Minibinder design against an archaeal DUF6884 domain

Target, a DUF6884 domain-containing protein: MYLLIVSCSQRKNDAPGMLPAIDRYDGPTFRTLRLLDRNKSIPSSLDIYIVSGKYGVIRWDEPLPFYDQRMDPSSQAASDAREELAELVKRPYEDIFVNMGRDYLSIFGDMLEGAKKAEGRVGEKTSHMKRWILSLW

Starting binder, 67 residues: QPLLSDEEVYPEYRETSRVLLKGGRAVDDALLELYRRYLESGDKEKALREFRAFYEREKAKLEREQQ

Predicted starting complex, target first:
């Protein structure tokens, strides 16, 4: 089993009701993941989790309501998410890849020191993540 | 009619998911299935009862494993 952890996006689909988390968020990371999923290019051996500023650590396929709340590093939600990430990475994964920006890494990076991290600017991080996912076949 | 936002059941699902992370991937899968069945039925009281029962069973398993 392999683990991908990504940070949520500020930009969200504001459709009412519940959407899978992967469809609720928008941006290069999520557009790439949706394309890979549609093309059946995500192996069943990969677990994908999203770190939310409001809901903590959520699975990519989990039904999620619309929300408009930024990550607050000092909040109980951020503290809870740190504990959730620490527990998640203890699971028996063969490899763990993290795609987060600077702000999320400043909050969560010490929980993720054993993981590979996406490198470069946003587009380069997205490409790095995509190459890693495709290598898992 | 679709539920636009569930201020009662979704928070309970999230809290249950958080506190049971030590249960592993299989517990995550089972809990998500319960939540998906709630979304199909719309029965809030049944869903909250099922989440509470699920929590108590899985919490007891985790406590036995720590002994």
């Amino acid at each position: 089993m392999y683990l991908l952890i990504v940070s949520c996006s500020q930009r969200k689909n504001d459709a009412p009701g519940m959407l899978p988390a992967i469809d609720r968020y928008d941006g290069p990371t999520f557009r790439t993941l949706r394309l890979l999923d549609r093309n059946k290019s995500i192996p069943s051996s990969l677990d994908i989790y999203i770190v939310s500023g409001k809901y903590g650590v959520i699975r990519w396929d989990e039904p999620l309501p619309f929300y408009d709340q930024r990550m607050d590093p000092s909040s109980q939600a951020a503290s809870d998410a740190r504990e959730e990430l620490a527990e998640l990475v203890k699971r028996p994964y063969e490899d763990i890849f993290v795609n987060m920006g600077r702000d999320y890494l400043s909050i969560f990076g010490d929980m993720l020191e054993g993981a590979k991290k996406a490198e470069g600017r946003v587009g380069e991080k997205t490409s790095h993540m995509k190459r890693w996912i495709l290598s898992l076949w | 009619q679709p539920l636009l936002s569930d201020e009662e059941v979704y928070p309970e699902y999230r809290e249950t998911s958080r506190v049971l992370l030590k249960g592993g991937r299989a517990v995550d899968d089972a809990l998500l299935e319960l939540y998906r069945r709630y979304l199909e039925s719309g029965d809030k009281e049944k869903a909250l009862r099922e989440f509470r029962a699920f929590y108590e069973r899985e919490k007891a398993k985790l406590e036995r494993e720590q002994q």

The site combines target strands (D47, Y49, V57 to R59), loops (M18, Y55, D61 to P65, R91) and an acidic helical face (D80 to L88). On binder helix 1, Y10 rests against target M18, Y55 and P65, while Y10, Y13 and R14 converge on target E62. Binder R18, L21 and K22 follow the acidic face. On helix 2, binder R25, D28, D29 and R36 pair with opposite charges, and L32, Y35 and L39 cover target E62 and P63.

All structures and outcomes here are computed, and none has been checked by experiment. Each candidate is made from and compared with the reference, the best design so far. Edits always refer to the binder.

1. L21D, D29W and L39M are predicted to weaken binding greatly. The model cannot place this candidate reliably, so only the old contacts offer clues. Binder L21 lies against target E84 and E87, where an aspartate would probably be repelled. D29W removes a salt bridge to target R59, while L39M is a milder exchange beside target P63. The edits are dropped.

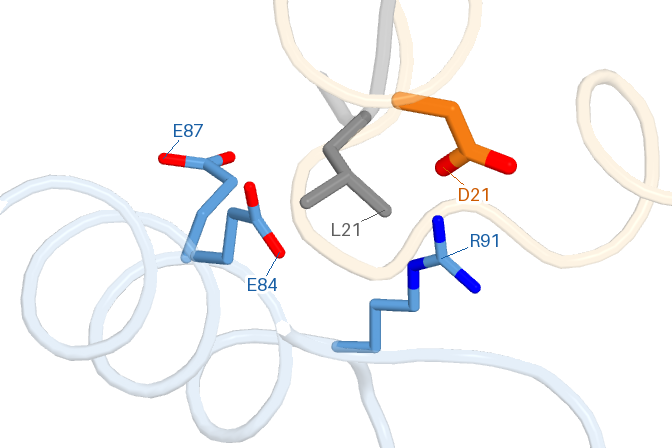
L21D overlaid on the reference pose near target E84, E87 and R91, with the old side chain gray, the new one orange and target residues blue. Each close-up shows one of several predicted models, with close polar atoms joined by dashes; only those that persist from model to model count as bonds in the text.

2. With Y10F and L21M, the modelled interaction gets stronger. Binder F10 gives up the hydrogen bond to target E62, keeps contact with M18, Y55 and P65, and adds L64. On helix 1's other contact patch, binder M21 still meets target E84 and E87 but also reaches V57 and L88. Binder R18 gains a salt bridge to target D80. Both edits extend nonpolar contact, which plausibly explains the gain, though their shares cannot be separated. This candidate becomes the reference.

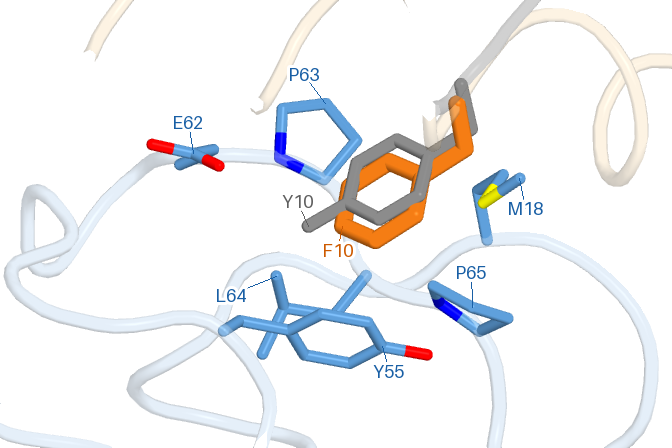
Y10F beside target M18, Y55 and E62 to P65.

3. The candidate carrying F10W, Y13D, D28N and Y35H ranks far worse. Its position on the target is uncertain. Y13D puts a negative charge where the tyrosine hydrogen-bonds to target E62, and D28N removes the charge that pairs with target R91. Tryptophan may crowd the patch around binder position 10, and histidine offers target P63 a smaller ring. Any of these could contribute, and none is kept.

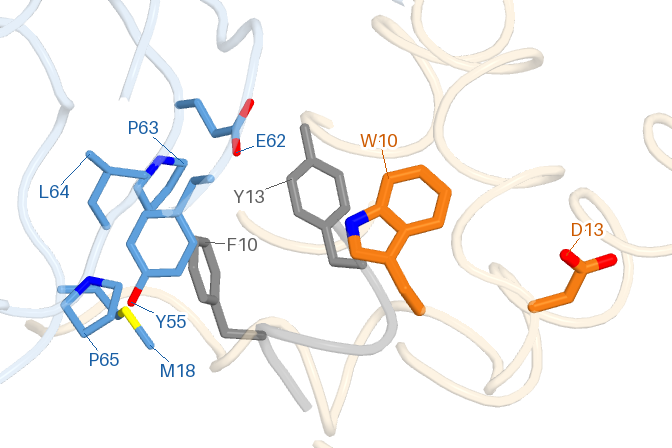
F10W and Y13D overlaid on the reference pose, with target M18, Y55 and E62 to P65.

4. D28E and R52E make the modelled interface deteriorate sharply. No dependable binding arrangement emerges. Binder D28 hydrogen-bonds to target Y49 and pairs with R91, roles that glutamate could in principle fill. Binder R52, on helix 3, has no lasting target contact, so reversing its charge might act through the binder's own fold. The contacts do not explain the size of the loss, and the reference stays.

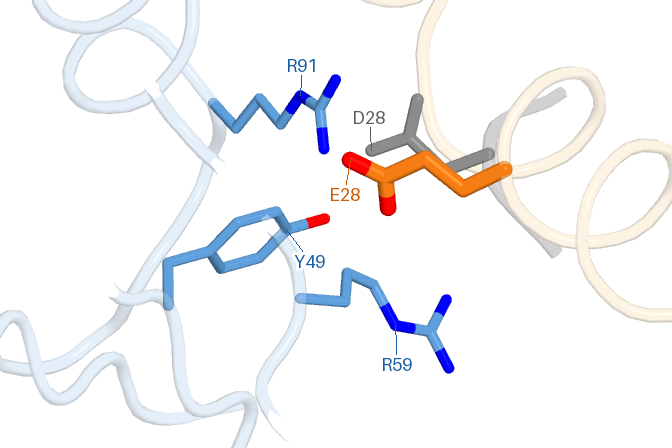
D28E overlaid on the reference pose, with target Y49, R59 and R91.

5. S17R, R25K, D28E and E40Q together are predicted to strengthen binding. Binder R17 forms a salt bridge to target E62 where serine had no regular partner. Binder E28 keeps the links to target Y49 and R91 and, with its longer reach, also pairs with R59. Binder K25 retains the bridge to target D47, but leaves M1 and sits near the like charge of R59. Q40 stays clear of the target, and the backbone hydrogen bond from binder M21 to target R91 disappears. The added charge pairs probably outweigh these costs. Since D28E is accommodated here, suspicion for candidate 4 shifts toward R52E. All four edits enter the reference.

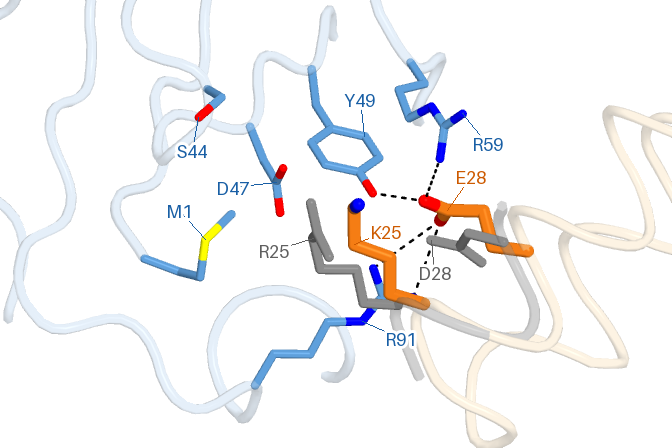
R25K and D28E among target M1, S44, D47, Y49, R59 and R91.

6. Combining R14W, R17Q and R18H gives a design predicted to bind far worse. The model finds no trustworthy placement for it. In the reference, binder R14 hydrogen-bonds to the backbone of target Y55 and V57 and pairs with E62. Binder R17 also pairs with E62, and R18 with D80. Removing this much positive charge opposite an acidic surface is a likely cause, and the edits are discarded.

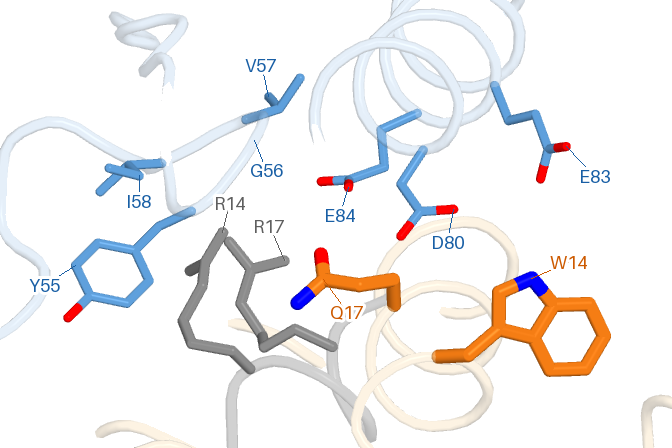
R14W and R17Q overlaid on the reference pose, with target Y55 to I58, D80, E83 and E84.

7. L32F, R36I and E65A leave predicted binding about the same. Binder F32 spreads across target R59, D61, E62 and P63, whereas leucine meets only E62. Binder I36 trades the arginine's hydrogen bond and salt bridge to target D61 for contact with P63, and position 65 remains off the interface. Nearby, binder Y35 gains a hydrogen bond to the target P63 backbone, while R17 loses its bridge to E62. Gains and losses may cancel, and the reference is unchanged.

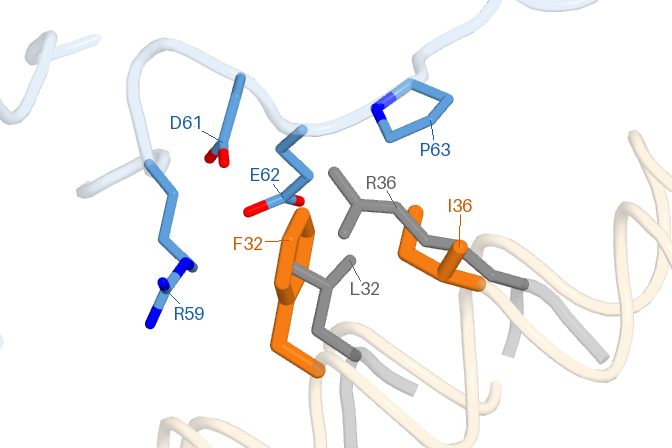
L32F and R36I against target R59, D61, E62 and P63.

8. Under D6K, R14Y, R18Y and K22Y, the modelled interaction becomes much weaker. The resulting complex is too uncertain to read. Binder D6 only grazes target M18, but the other edits strip positive charge from the side of helix 1 facing target E62, D80, E84 and E87. Tyrosine cannot form the arginines' salt bridges, which probably matters here. Nothing is carried forward.

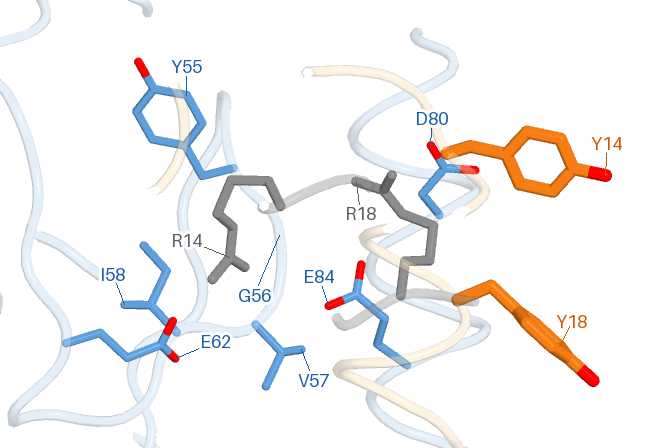
R14Y and R18Y overlaid on the reference pose, with target Y55 to I58, E62, D80 and E84.

9. Y13N, R14M and L39Y rank far below the reference. Again the binder has no well-defined position. Methionine is long like arginine, but lacks its charge and hydrogen-bond donors, and asparagine at binder position 13 is probably too short to reach target E62 well. Tyrosine at binder position 39 also adds bulk beside target M18 and P63. The set is dropped.

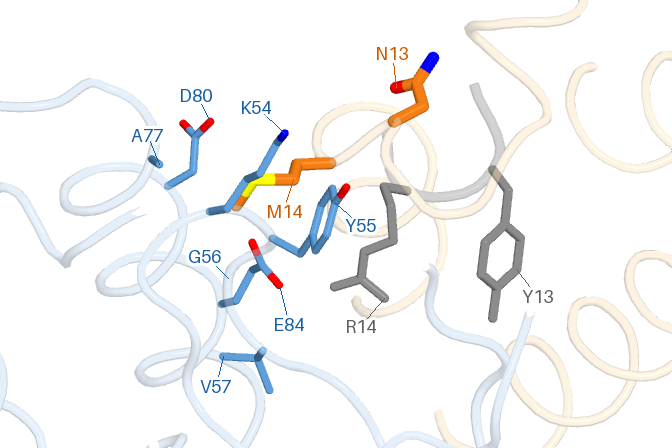
R14M and Y13N overlaid on the reference pose, with target K54 to V57, A77, D80 and E84.

10. A large loss of predicted binding follows F10I, G24L and R36Q. Binder I10 merely brushes target Y55, giving up the ring's contacts with M18, L64 and P65, although binder L4 now meets P65. Binder Q36 loses the polar links to target D61, and L24, in the loop between the helices, finds no steady partner. Binder E28 also loses its bridge to target R59. Candidate 7 gives up the D61 links without a net penalty, so the vacated patch at position 10 or the lost flexibility of glycine seems the likelier cause. The reference holds.

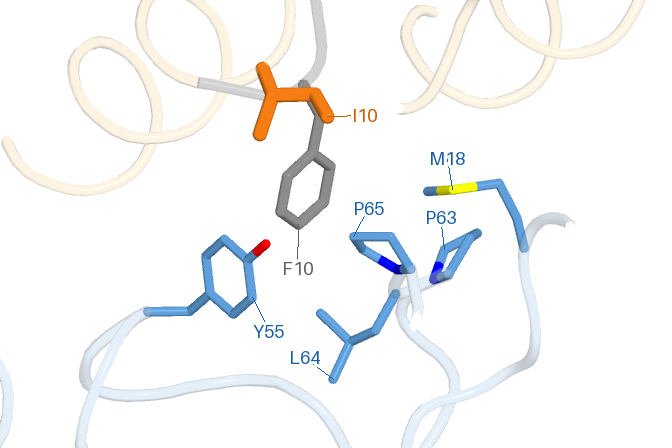
F10I beside target M18, Y55, P63, L64 and P65.

11. F10M, R14Q, M21F and L32A are predicted to weaken binding severely. The binder shifts on the target, and neither M10 nor A32 keeps a regular contact. Binder Q14 still touches target Y55 but loses the backbone hydrogen bonds and the bridge to E62, while binder R18 comes away from target D80 and E84. Binder F21 keeps methionine's neighbours and adds target V57, so the damage more plausibly comes from the other positions. None of the edits is retained.

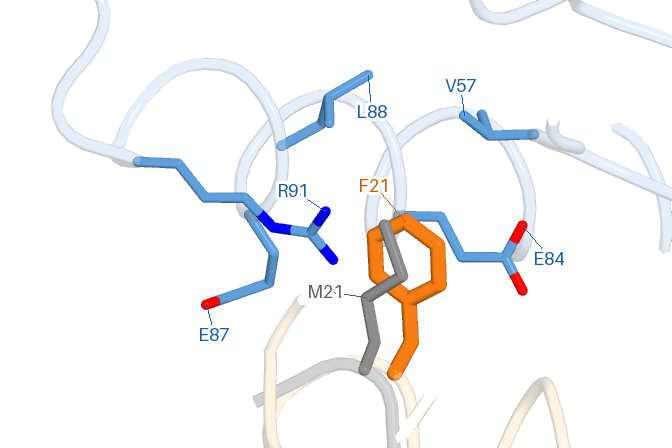
M21F among target V57, E84, E87, L88 and R91.

12. The modelled interface improves with P11L, L32F and R37A. Binder L11 contacts target Y55, which proline did not do consistently, and leucine generally suits a helix better. Binder F32 again covers target R59 and D61 to P63, while A37 makes no contact. The arginines rearrange: binder R14 adds a salt bridge to target E84, and R17 switches from E62 to E84. Because L32F also appears in the neutral candidate 7, P11L is an appealing explanation, but it is never tested alone. This candidate is the new reference.

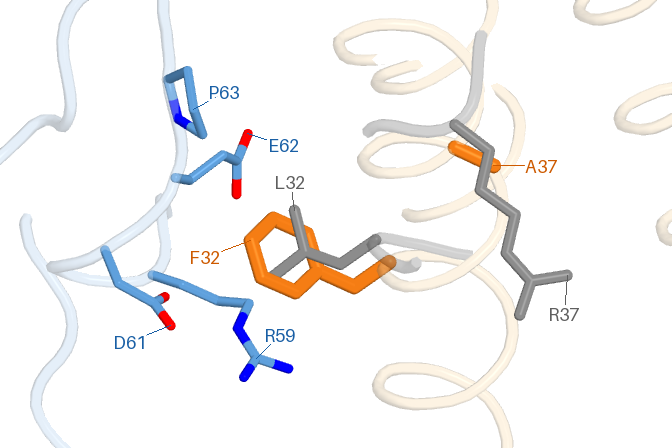
L32F and R37A, with target R59, D61, E62 and P63.

13. E33S and E65A make no appreciable difference to predicted binding. Neither position, on binder helices 2 and 3, engages the target before or after, and binder R14 loses only some nonpolar contact with target E62. These glutamates appear dispensable for the interface, and the reference stays.

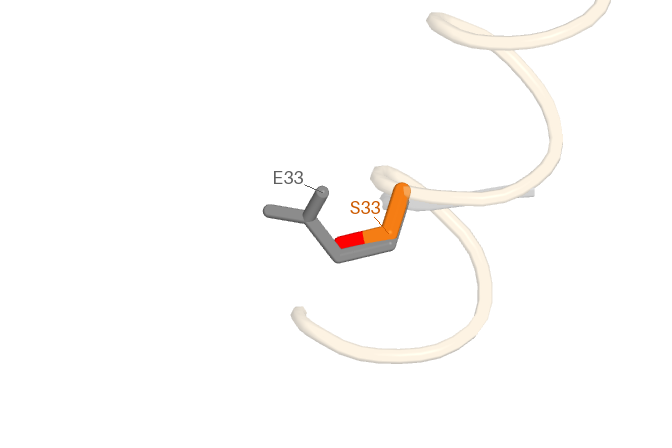
E33S, with no target residue near enough to be drawn.

14. With Y13N and R18K, the design is predicted to bind worse. Binder N13 hardly reaches target E62, losing the tyrosine's hydrogen bond and close contact. Binder K18 keeps the salt bridge to target D80 but loses the bridge to E83 and the contact with E84. Arginine's broad charged group can span neighbouring acids more readily than lysine's, so both edits may cost something. They are not adopted.

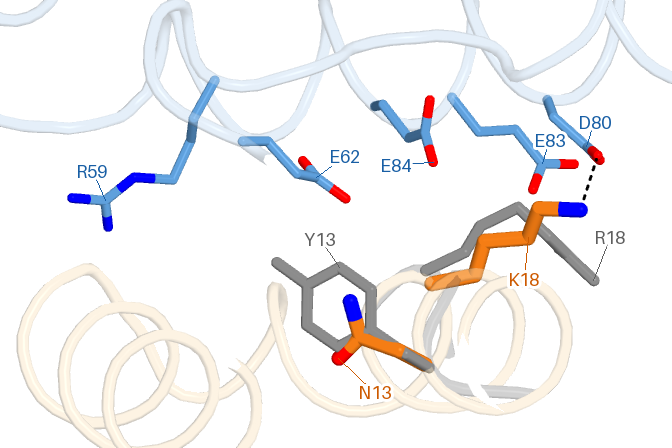
R18K and Y13N, with target R59, E62, D80, E83 and E84.

15. D6R, Y13F, R14Y and Y35V weaken the modelled interaction by a wide margin. Binder F13, lacking the hydroxyl, no longer holds target E62. Binder Y14 leans on target Y55 but forms none of arginine's backbone hydrogen bonds or salt bridges. Binder V35 still touches target P63 without hydrogen-bonding to its backbone, and R6 stays peripheral. Binder R17 moves from target E84 back to E62, apparently without making up for the lost polar network. The reference is kept.

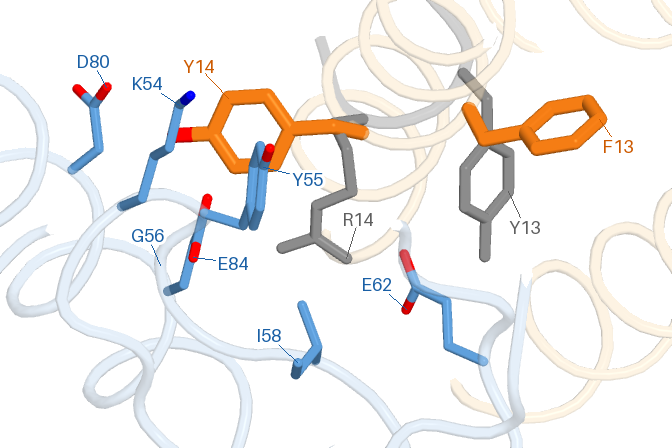
R14Y and Y13F, with target K54 to G56, I58, E62, D80 and E84.

16. G23A, R36I and L62V rank about level with the reference. Binder R36 has no steady target contact in this reference, so isoleucine sacrifices little and adds a contact with target P63, to no evident benefit. Binder positions 23 and 62 do not engage the target in either form. The edits are left out.

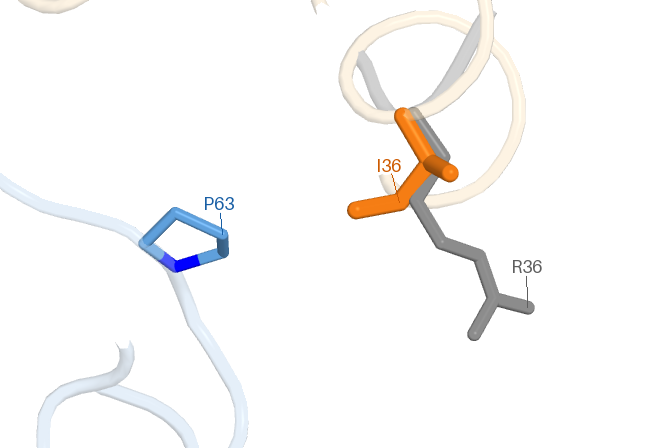
R36I next to target P63.

The best design overall is candidate 12. It carries Y10F, P11L, S17R, L21M, R25K, D28E, L32F, R37A and E40Q, has a confidently modelled interface, and is predicted to bind far better than the starting binder.

Final sequence: QPLLSDEEVFLEYRETRRVLMKGGKAVEDALFELYRAYLQSGDKEKALREFRAFYEREKAKLEREQQ

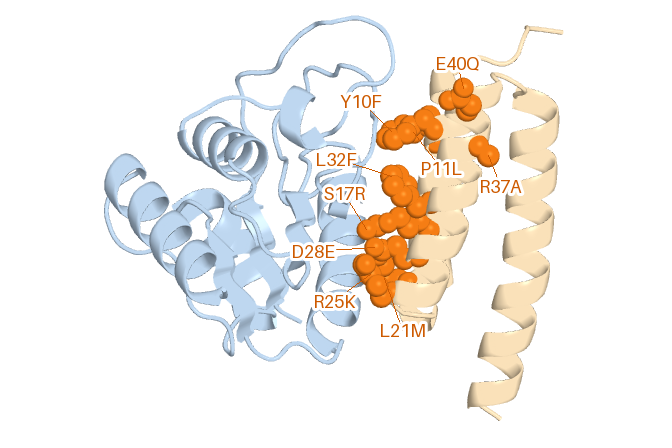
The whole final complex, with the target pale blue, the binder pale orange and side chains that differ from the start as orange spheres.

For this target, the predictions favor a cluster of arginines on binder helix 1, although edits always come in groups and each preference is an inference. Binder R14 looks central, joining the backbone of target Y55 and V57 to the acids E62 and E84, and every candidate that replaces it ranks far worse. Binder R17 and R18 extend that network across target E84, D80 and E83. Tyrosines at binder positions 13 and 35 hydrogen-bond to target E62 and the P63 backbone.

Around this polar core, the predictions favor well-fitted nonpolar side chains: binder F10 against target Y55, L64 and P65, L11 against Y55, M21 against E84, E87 and L88, F32 over R59 and D61 to P63, and L39 against M18 and P63. On helix 2 they favor complementary charges, with binder K25 facing target D47, E28 between R59 and R91, and D29 facing R59. Binder positions 33, 36 and 65 appear tolerant. The changes to avoid are losing the helix 1 arginines, placing acids at binder positions 13 or 21, exchanging F10 for a non-aromatic or bulkier side chain, and possibly reversing the charge of binder R52.